Fitting a nanobody to a DUF6968 family protein

A site built from both strands and helices poses two chemical problems at once. Exposed backbone needs precisely placed hydrogen-bond partners, while nonpolar side chains need covering without stranding nearby charges. The target here, a DUF6968 family protein from Burkholderiales, presented such a site.

Target sequence: MPRTALRRIIAKRTYDLAAESGTGSRPVTLAISEPQREPGSGSYRCFYRIAGLQYPVLRYAAGADAVQALLLATVNAASLLYTSDEWKQGRLTQHGSRNLDLPAISRVFGEAVPDKTLELVV

Starting nanobody: EVQLVESGGGLVQPGGSLRLSCTASGMNFLIDAMGWYRQAPGNQRELAATIESVMYTIYADSVKGRFTISRDKNTVYLQMNSLKPEDTAVYYCHLGKQGIYGSSEDYWGQGTQVTVSS

Here is the predicted structure of the unmutated complex.
Amino acid sequence: MPRTALRRIIAKRTYDLAAESGTGSRPVTLAISEPQREPGSGSYRCFYRIAGLQYPVLRYAAGADAVQALLLATVNAASLLYTSDEWKQGRLTQHGSRNLDLPAISRVFGEAVPDKTLELVV
Amino acid sequence: EVQLVESGGGLVQPGGSLRLSCTASGMNFLIDAMGWYRQAPGNQRELAATIESVMYTIYADSVKGRFTISRDKNTVYLQMNSLKPEDTAVYYCHLGKQGIYGSSEDYWGQGTQVTVSS
Repeated sequence: MPRTALRRIIAKRTYDLAAESGTGSRPVTLAISEPQREPGSGSYRCFYRIAGLQYPVLRYAAGADAVQALLLATVNAASLLYTSDEWKQGRLTQHGSRNLDLPAISRVFGEAVPDKTLELVV
Repeated sequence: EVQLVESGGGLVQPGGSLRLSCTASGMNFLIDAMGWYRQAPGNQRELAATIESVMYTIYADSVKGRFTISRDKNTVYLQMNSLKPEDTAVYYCHLGKQGIYGSSEDYWGQGTQVTVSS
């Protein structure tokens, strides 16, 4: 098991997930951990956790330095949320908007990576 | 479902070049690792080159400067130049896929023989 208790959370955000019945909502949280250098490889890893969807998510992005790992973790979290069934159903929002205020892959890499990556199933 | 389709390989003289390719279905090229491992007879399978995330490349010391890994989305290429007899091995395409619970799964191609000899 990864030792996630040793990975300090440096950023959190909460989204609203409407019930399928249409009454009430519950939180979906995105937590991003401090990027850390992996011993032996020299790469950095930035873990992120999403709670409140049907399944909990714990993943990381790798990068050549902490900035790259953090950026990629944020972009990958956005991809996961925007391809979730909850978002496609219109139930996942931030302050009533389906815009989750996270960077799109195309904006981060310009036109180097197509927007179709937002449709990936995670 | 994950599927890996490999091509390339063969017999080449020392100093020659070969190019391997592998296409993976069912991967997320933003986070999954993809690359090549090799196994010579009597040895353990070892990393040759891999790409993590979008562009972070990792090479074994024994191939640095001679092998170049590159990617076009879900297809990864290994350009092998200045080949030596010690590069003789079965080369396996590898996909290191991240699960949603912090787990990882390894998927392997069938392997392609690379033989460097006069």

All structures and outcomes were computed, and none was measured experimentally. Numbering runs sequentially along each chain, not by an antibody scheme, and every change was made in the binder.

The first design, p.Gly99Arg in CDR3, ranked lower than the start and was dropped. The Gly99 backbone had hydrogen-bonded to target Arg59, whereas the variant could not be placed reliably. Arginine may have restricted the loop or brought like charges together.

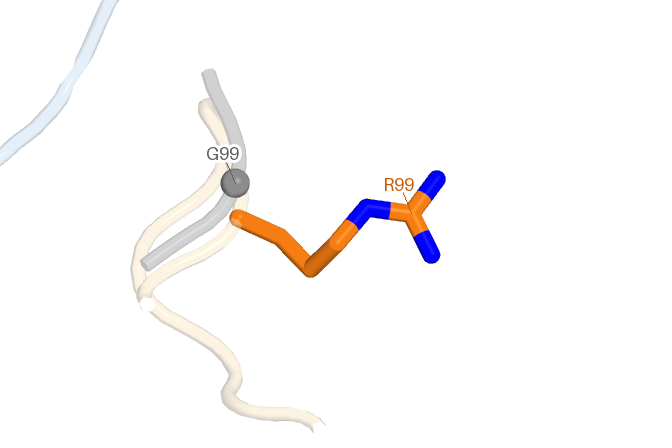
Close-up of p.Gly99Arg, with the old side chain gray and the new one orange; target residues, blue in close-ups, are too distant to appear here. Only one of the repeated predictions is pictured each time, with dashes for its possible hydrogen bonds; a bond that most other predictions lack is treated as absent in the text.

In CDR2, p.Glu52Val also ranked lower than the start. Glu52 had rested against target Ala62, and with valine the binding mode became uncertain. A short, branched side chain perhaps could not reproduce that fit.

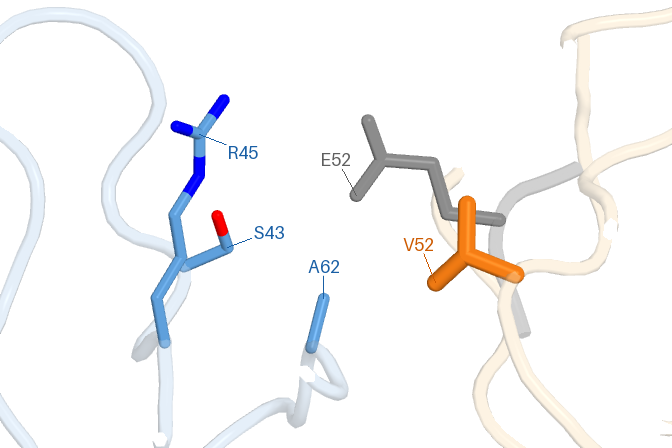
The change p.Glu52Val with target Ser43, Arg45 and Ala62.

The CDR1 change p.Asn28Phe ranked higher and gave the best design so far. Asn28 had only grazed target Arg59 and Val122, and Phe28 made no consistent contact. The binder shifted, however: its Asp32 gained a salt bridge to target Arg59, its Phe29 met target Leu80, and its Ser53 met target Leu72. The benefit therefore seemed indirect.

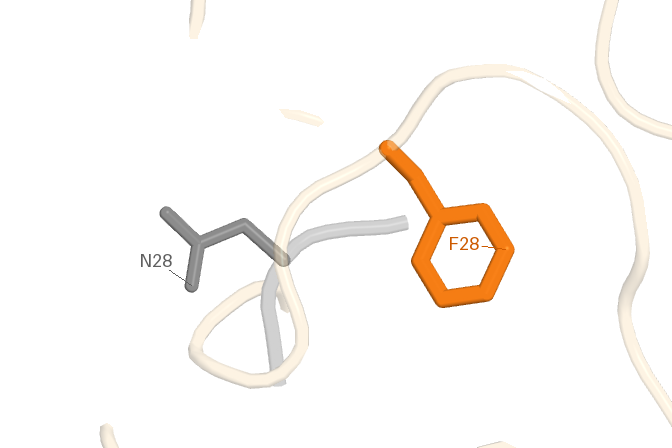
The change p.Asn28Phe, with the old binder superimposed on the new pose.

Against this new baseline, p.Val54Phe/p.Ile100Trp ranked lower. Val54 had lain against target Val108 and Phe109, and Ile100 had shared a backbone hydrogen bond with target Leu58. No dependable arrangement emerged with the two aromatic side chains. Crowding was plausible, but this design alone could not locate it.

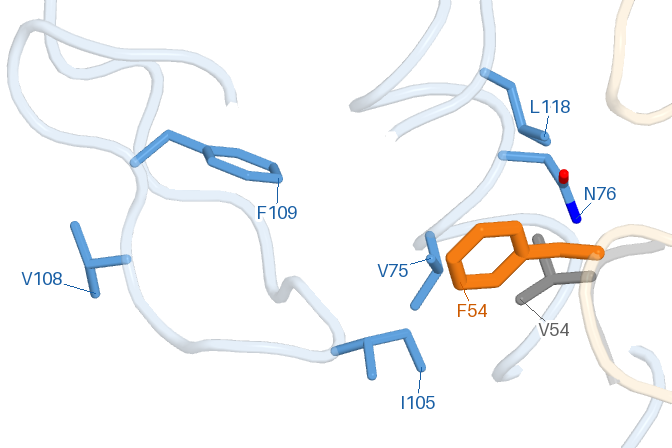
The change p.Val54Phe near target Ile105, Val108 and Phe109.

The pair p.Ile31Val/p.Gln98Glu ranked far lower. Ile31 in CDR1 had contacted target Arg59, Asn76 and Leu80, while Gln98 in CDR3 had hydrogen-bonded to target Arg59 and the Tyr60 backbone. The new contacts could not be established. Valine has less reach, and glutamate lacks the amide donor of glutamine, so either might have contributed.

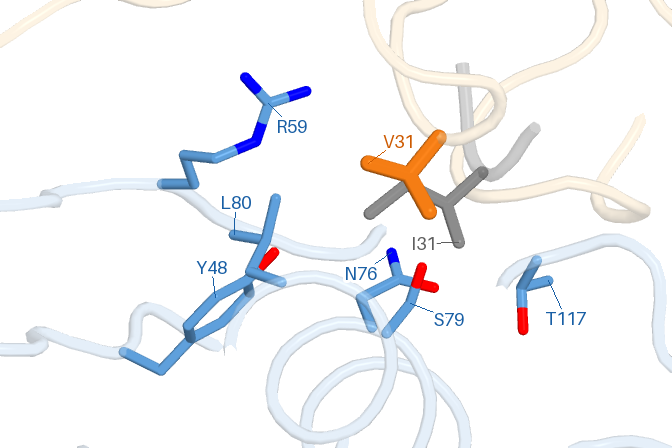
The change p.Ile31Val beside target Arg59, Asn76 and Leu80.

Alone, p.Ile100Trp ranked about level with the best design so far and was not kept. Trp100 merely brushed target Leu58, where Ile100 had made a backbone hydrogen bond. This tolerance suggested that p.Val54Phe, alone or in combination, had caused the earlier setback.

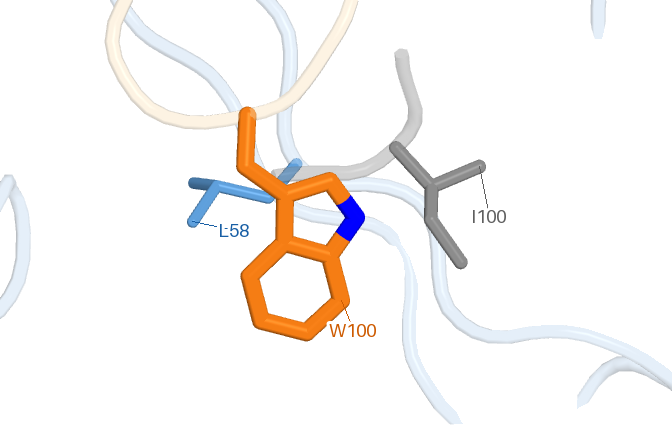
The change p.Ile100Trp by target Leu58, with the old binder superimposed on the new pose.

With p.Ser53Asp/p.Tyr56Thr/p.Ile100Val, the design ranked far lower and had no trustworthy placement. Ser53 had hydrogen-bonded to the backbone of target Ala62, Tyr56 had covered target Ser43 and Ala62 through Ala64, and Ile100 had paired with target Leu58. Putting a charge near target Leu72 or removing the flat aromatic ring could each have been costly.

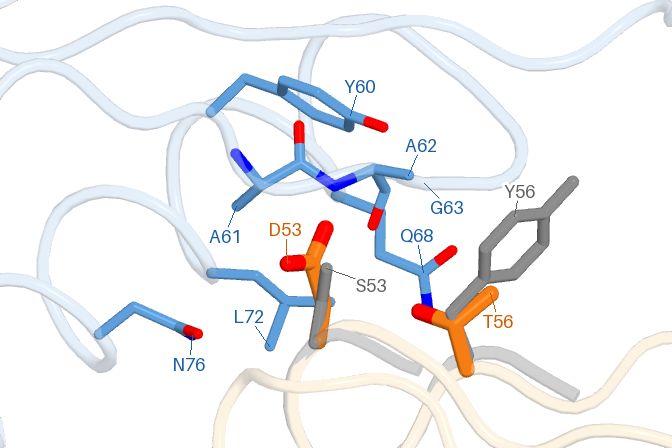
The changes p.Ser53Asp/p.Tyr56Thr, overlaid on the earlier pose, with target Ala62, Gly63 and Leu72.

The combination p.Ile31Val/p.Ile58Asn/p.Gln98Gly likewise ranked far lower, leaving its contacts unresolved. Binder Ile58 had hardly reached target Ser43, so suspicion fell more on shortening residue 31 beside target Leu80 and deleting the Gln98 side chain beside target Tyr60. Neither effect was isolated.

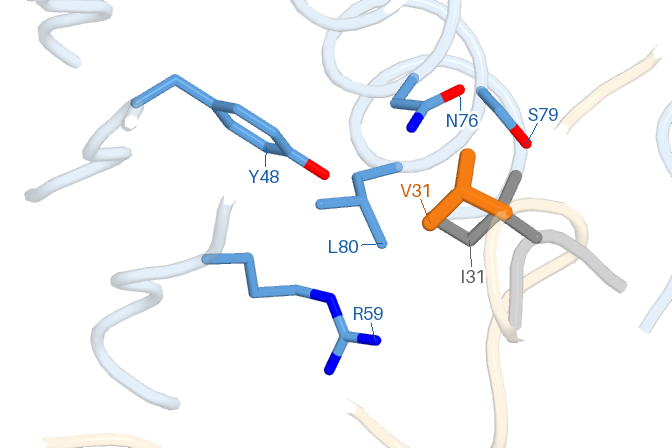
The change p.Ile31Val among target Tyr48, Arg59, Asn76, Ser79 and Leu80.

Next, p.Ile31Met/p.Ile58Lys/p.Tyr101Asp ranked higher, and all three changes were carried forward. Met31 kept target Asn76 and Leu80 but left Arg59. Binder Lys58, with its long reach and terminal amine, gained a hydrogen bond to target Ser43. Tyr101 had leaned on target Pro56, whereas Asp101 only skimmed target Leu58. The binder also moved, bringing its Phe29, Val54 and Met55 against target Arg59, Ile105 and Phe109, respectively. No single change could be credited.

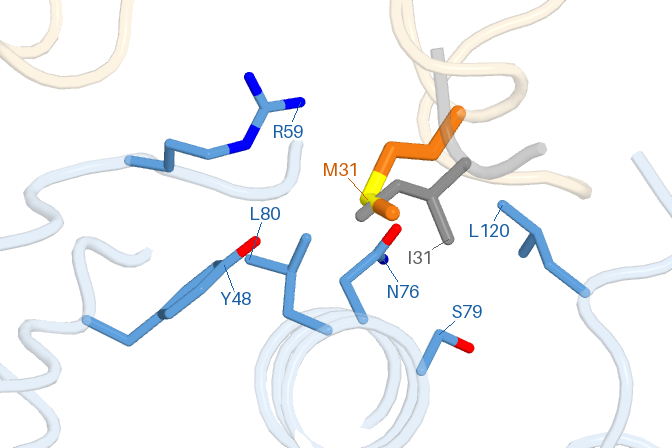
The change p.Ile31Met with target Arg59, Asn76, Leu80 and Leu120.

The single change p.Asp32Glu ranked far lower than that design. Asp32 had formed the salt bridge with target Arg59, and the glutamate variant could not be positioned with confidence. Because the charge was preserved, the extra methylene probably spoiled the geometry of the pairing.

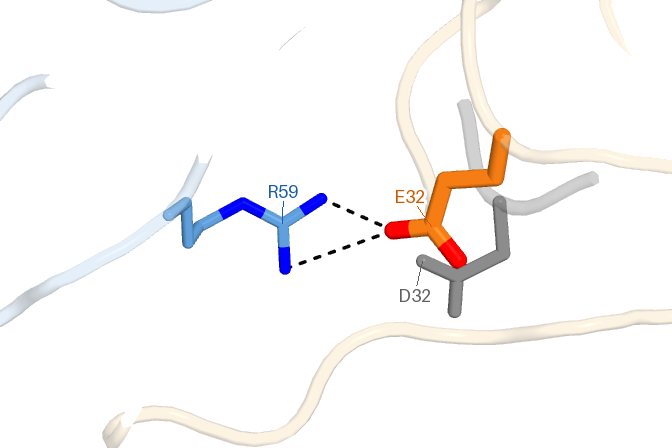
The change p.Asp32Glu beside target Arg59.

For p.Glu52Arg/p.Tyr56Leu/p.Ile100Gln, the ranking was again far lower, with no clear binding mode. Previously, Glu52 had touched target Ala62, Tyr56 had hydrogen-bonded to target Ser43, and Ile100 had paired with the target Leu58 backbone. Charge reversal and loss of the phenol ring were both plausible causes.

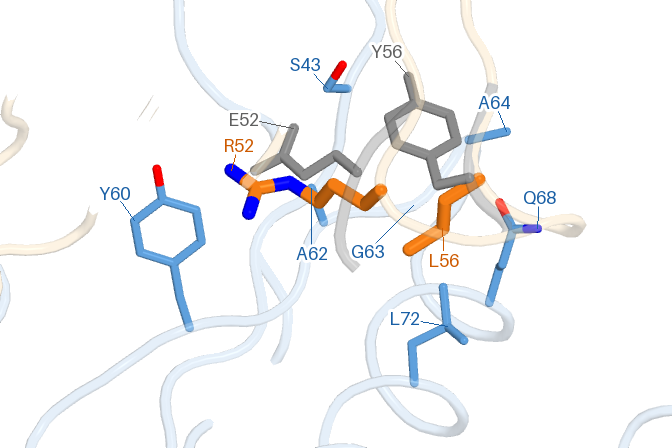
The changes p.Glu52Arg/p.Tyr56Leu, overlaid on the earlier pose, with target Ser43, Ala62, Gly63 and Ala64.

The design p.Met55Ile/p.Ile100Trp ranked higher and became the best design so far. Binder residue 55 exchanged target Ile105 and Phe109 for Leu72. Trp100 preserved the backbone bond to target Leu58 and spread its broad side chain across target Val57, Arg59 and Leu80. Tryptophan had brought no gain earlier, so any benefit from it presumably depended on Ile55 or the intervening changes.

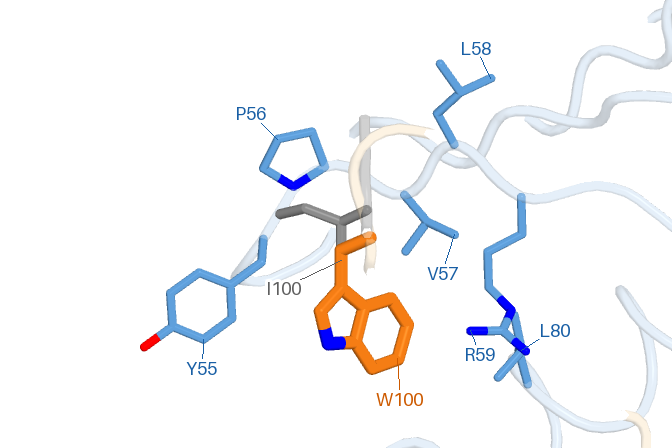
The change p.Ile100Trp with target Val57, Leu58, Arg59 and Leu80.

Built on that design, p.Phe29Trp/p.Gln98Trp/p.Gly102Val ranked far lower. Phe29 had contacted target Arg59, Leu80 and Leu118, while Gln98 and Gly102 had hydrogen-bonded along the target strand from Leu58 to Tyr60. No reliable complex was predicted. All three replacements added bulk, which may have prevented a close approach.

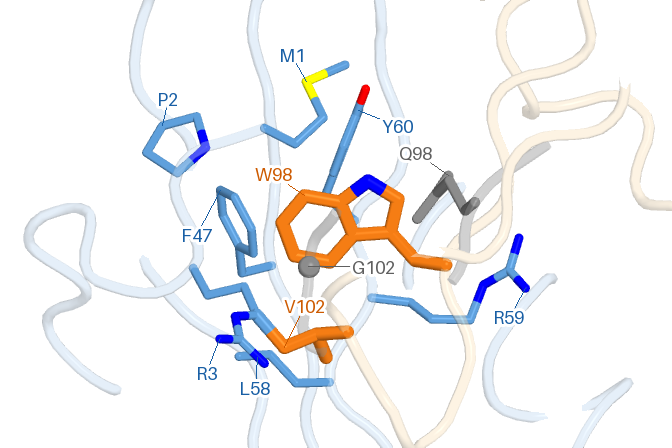
The changes p.Gln98Trp/p.Gly102Val near target Phe47, Leu58, Arg59 and Tyr60.

Within CDR2, p.Ser53Asn/p.Val54Gly ranked far lower too, and its orientation was uncertain. Ser53 had fitted against target Ala61 and Leu72 while bonding to the Ala62 backbone; Val54 by then only grazed target Asn76. Asparagine may have been too large, as aspartate may have been before, although glycine could also have loosened the loop.

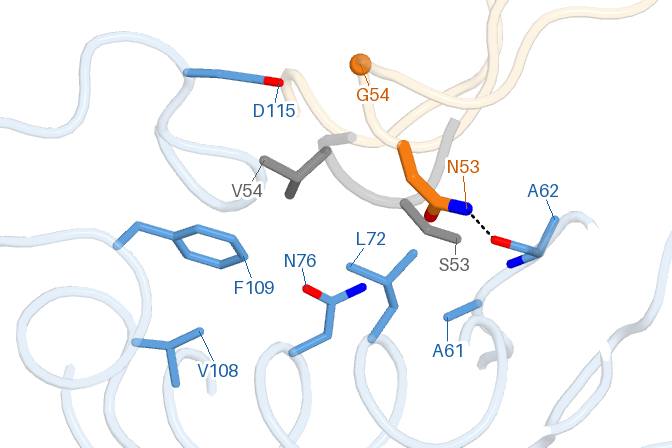
The changes p.Ser53Asn/p.Val54Gly with target Ala61, Ala62, Leu72 and Asn76.

In CDR1, p.Phe29Pro/p.Met31Thr ranked higher and was retained. Pro29 stayed against target Arg59 but gave up Leu80 and Leu118. Thr31 kept target Asn76, lost Leu80 and added a hydrogen bond to Arg59. As the binder shifted, its Ile55 reached target Val122. The new polar bond and a stiffer loop may together have outweighed the lost nonpolar contact.

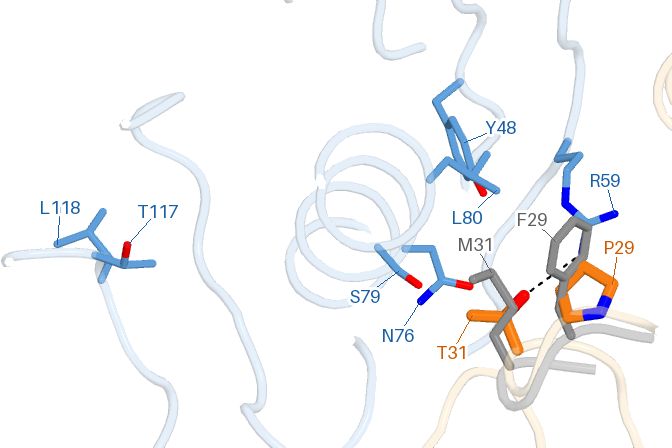
The changes p.Phe29Pro/p.Met31Thr with target Arg59, Asn76, Leu80 and Leu118.

Introducing p.Asp32Ile/p.Tyr56Asn gave a design that ranked far lower and lacked a credible placement. Isoleucine could not replace the Asp32 salt bridge to target Arg59, and asparagine offered less surface than Tyr56 had laid over target Ala62 through Ala64. Either loss might have sufficed.

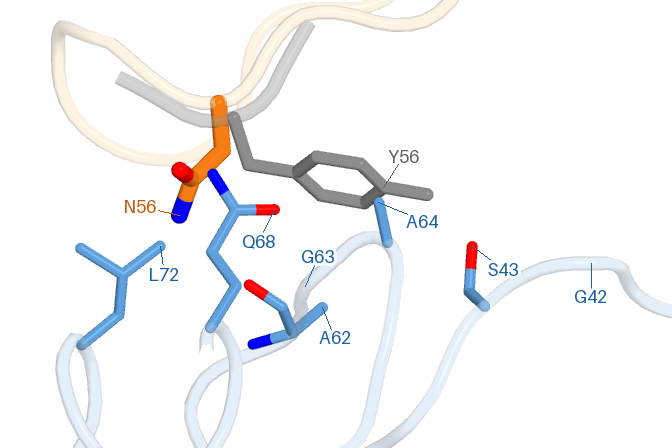
The change p.Tyr56Asn, overlaid on the earlier pose, with target Ser43, Ala62, Gly63 and Ala64.

The pair p.Ile55Phe/p.Trp100Arg ranked far lower and was discarded. Phe55 retained target Ile105 but lost Leu72 and Val122. Arg100 kept the backbone bond to target Leu58, yet lay against target Tyr55 instead of Val57, Arg59 and Leu80. In the shifted complex, binder Pro29 and Gly99 both lost target Arg59. Poorer packing or charge repulsion may have been responsible.

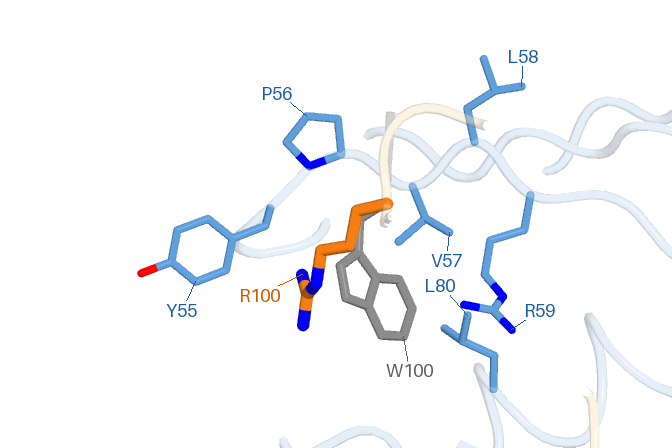
The change p.Trp100Arg with target Tyr55, Val57, Leu58, Arg59 and Leu80.

The best design overall carried p.Asn28Phe/p.Phe29Pro/p.Ile31Thr/p.Met55Ile/p.Ile58Lys/p.Ile100Trp/p.Tyr101Asp. It ranked far higher than the start, and its interface was predicted with moderate confidence.

Final sequence: EVQLVESGGGLVQPGGSLRLSCTASGMFPLTDAMGWYRQAPGNQRELAATIESVIYTKYADSVKGRFTISRDKNTVYLQMNSLKPEDTAVYYCHLGKQGWDGSSEDYWGQGTQVTVSS

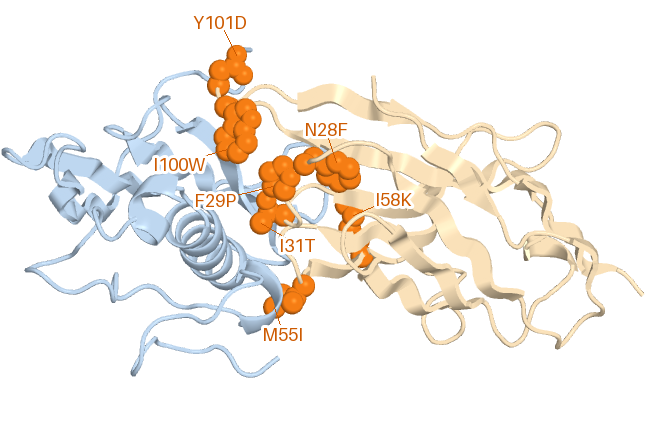
The whole final complex, with the target pale blue, the binder pale orange and side chains differing from the start as orange spheres.

The predictions favored a binder that surrounded target Arg59, using a short carboxylate at Asp32, a small hydrogen-bonding side chain at Thr31 and compact packing at Pro29. Along the target strand from Leu58 to Tyr60, they favored the amide of binder Gln98 and glycines at 99 and 102, with a broad aromatic at 100 in the right background. In CDR2, they favored Glu52, a small Ser53, aliphatic residues at 54 and 55 against the target helices, and Tyr56 and Lys58 bonding to target Ser43. Many of these preferences came from grouped changes and remained tentative, while Phe28 appeared to help without steady contact. The things to avoid in the binder were a longer or uncharged residue 32, valine at 52, arginine at 99 and, less certainly, extra bulk at 53 to 55, a positive charge at 100, or the loss of Tyr56 or Gln98.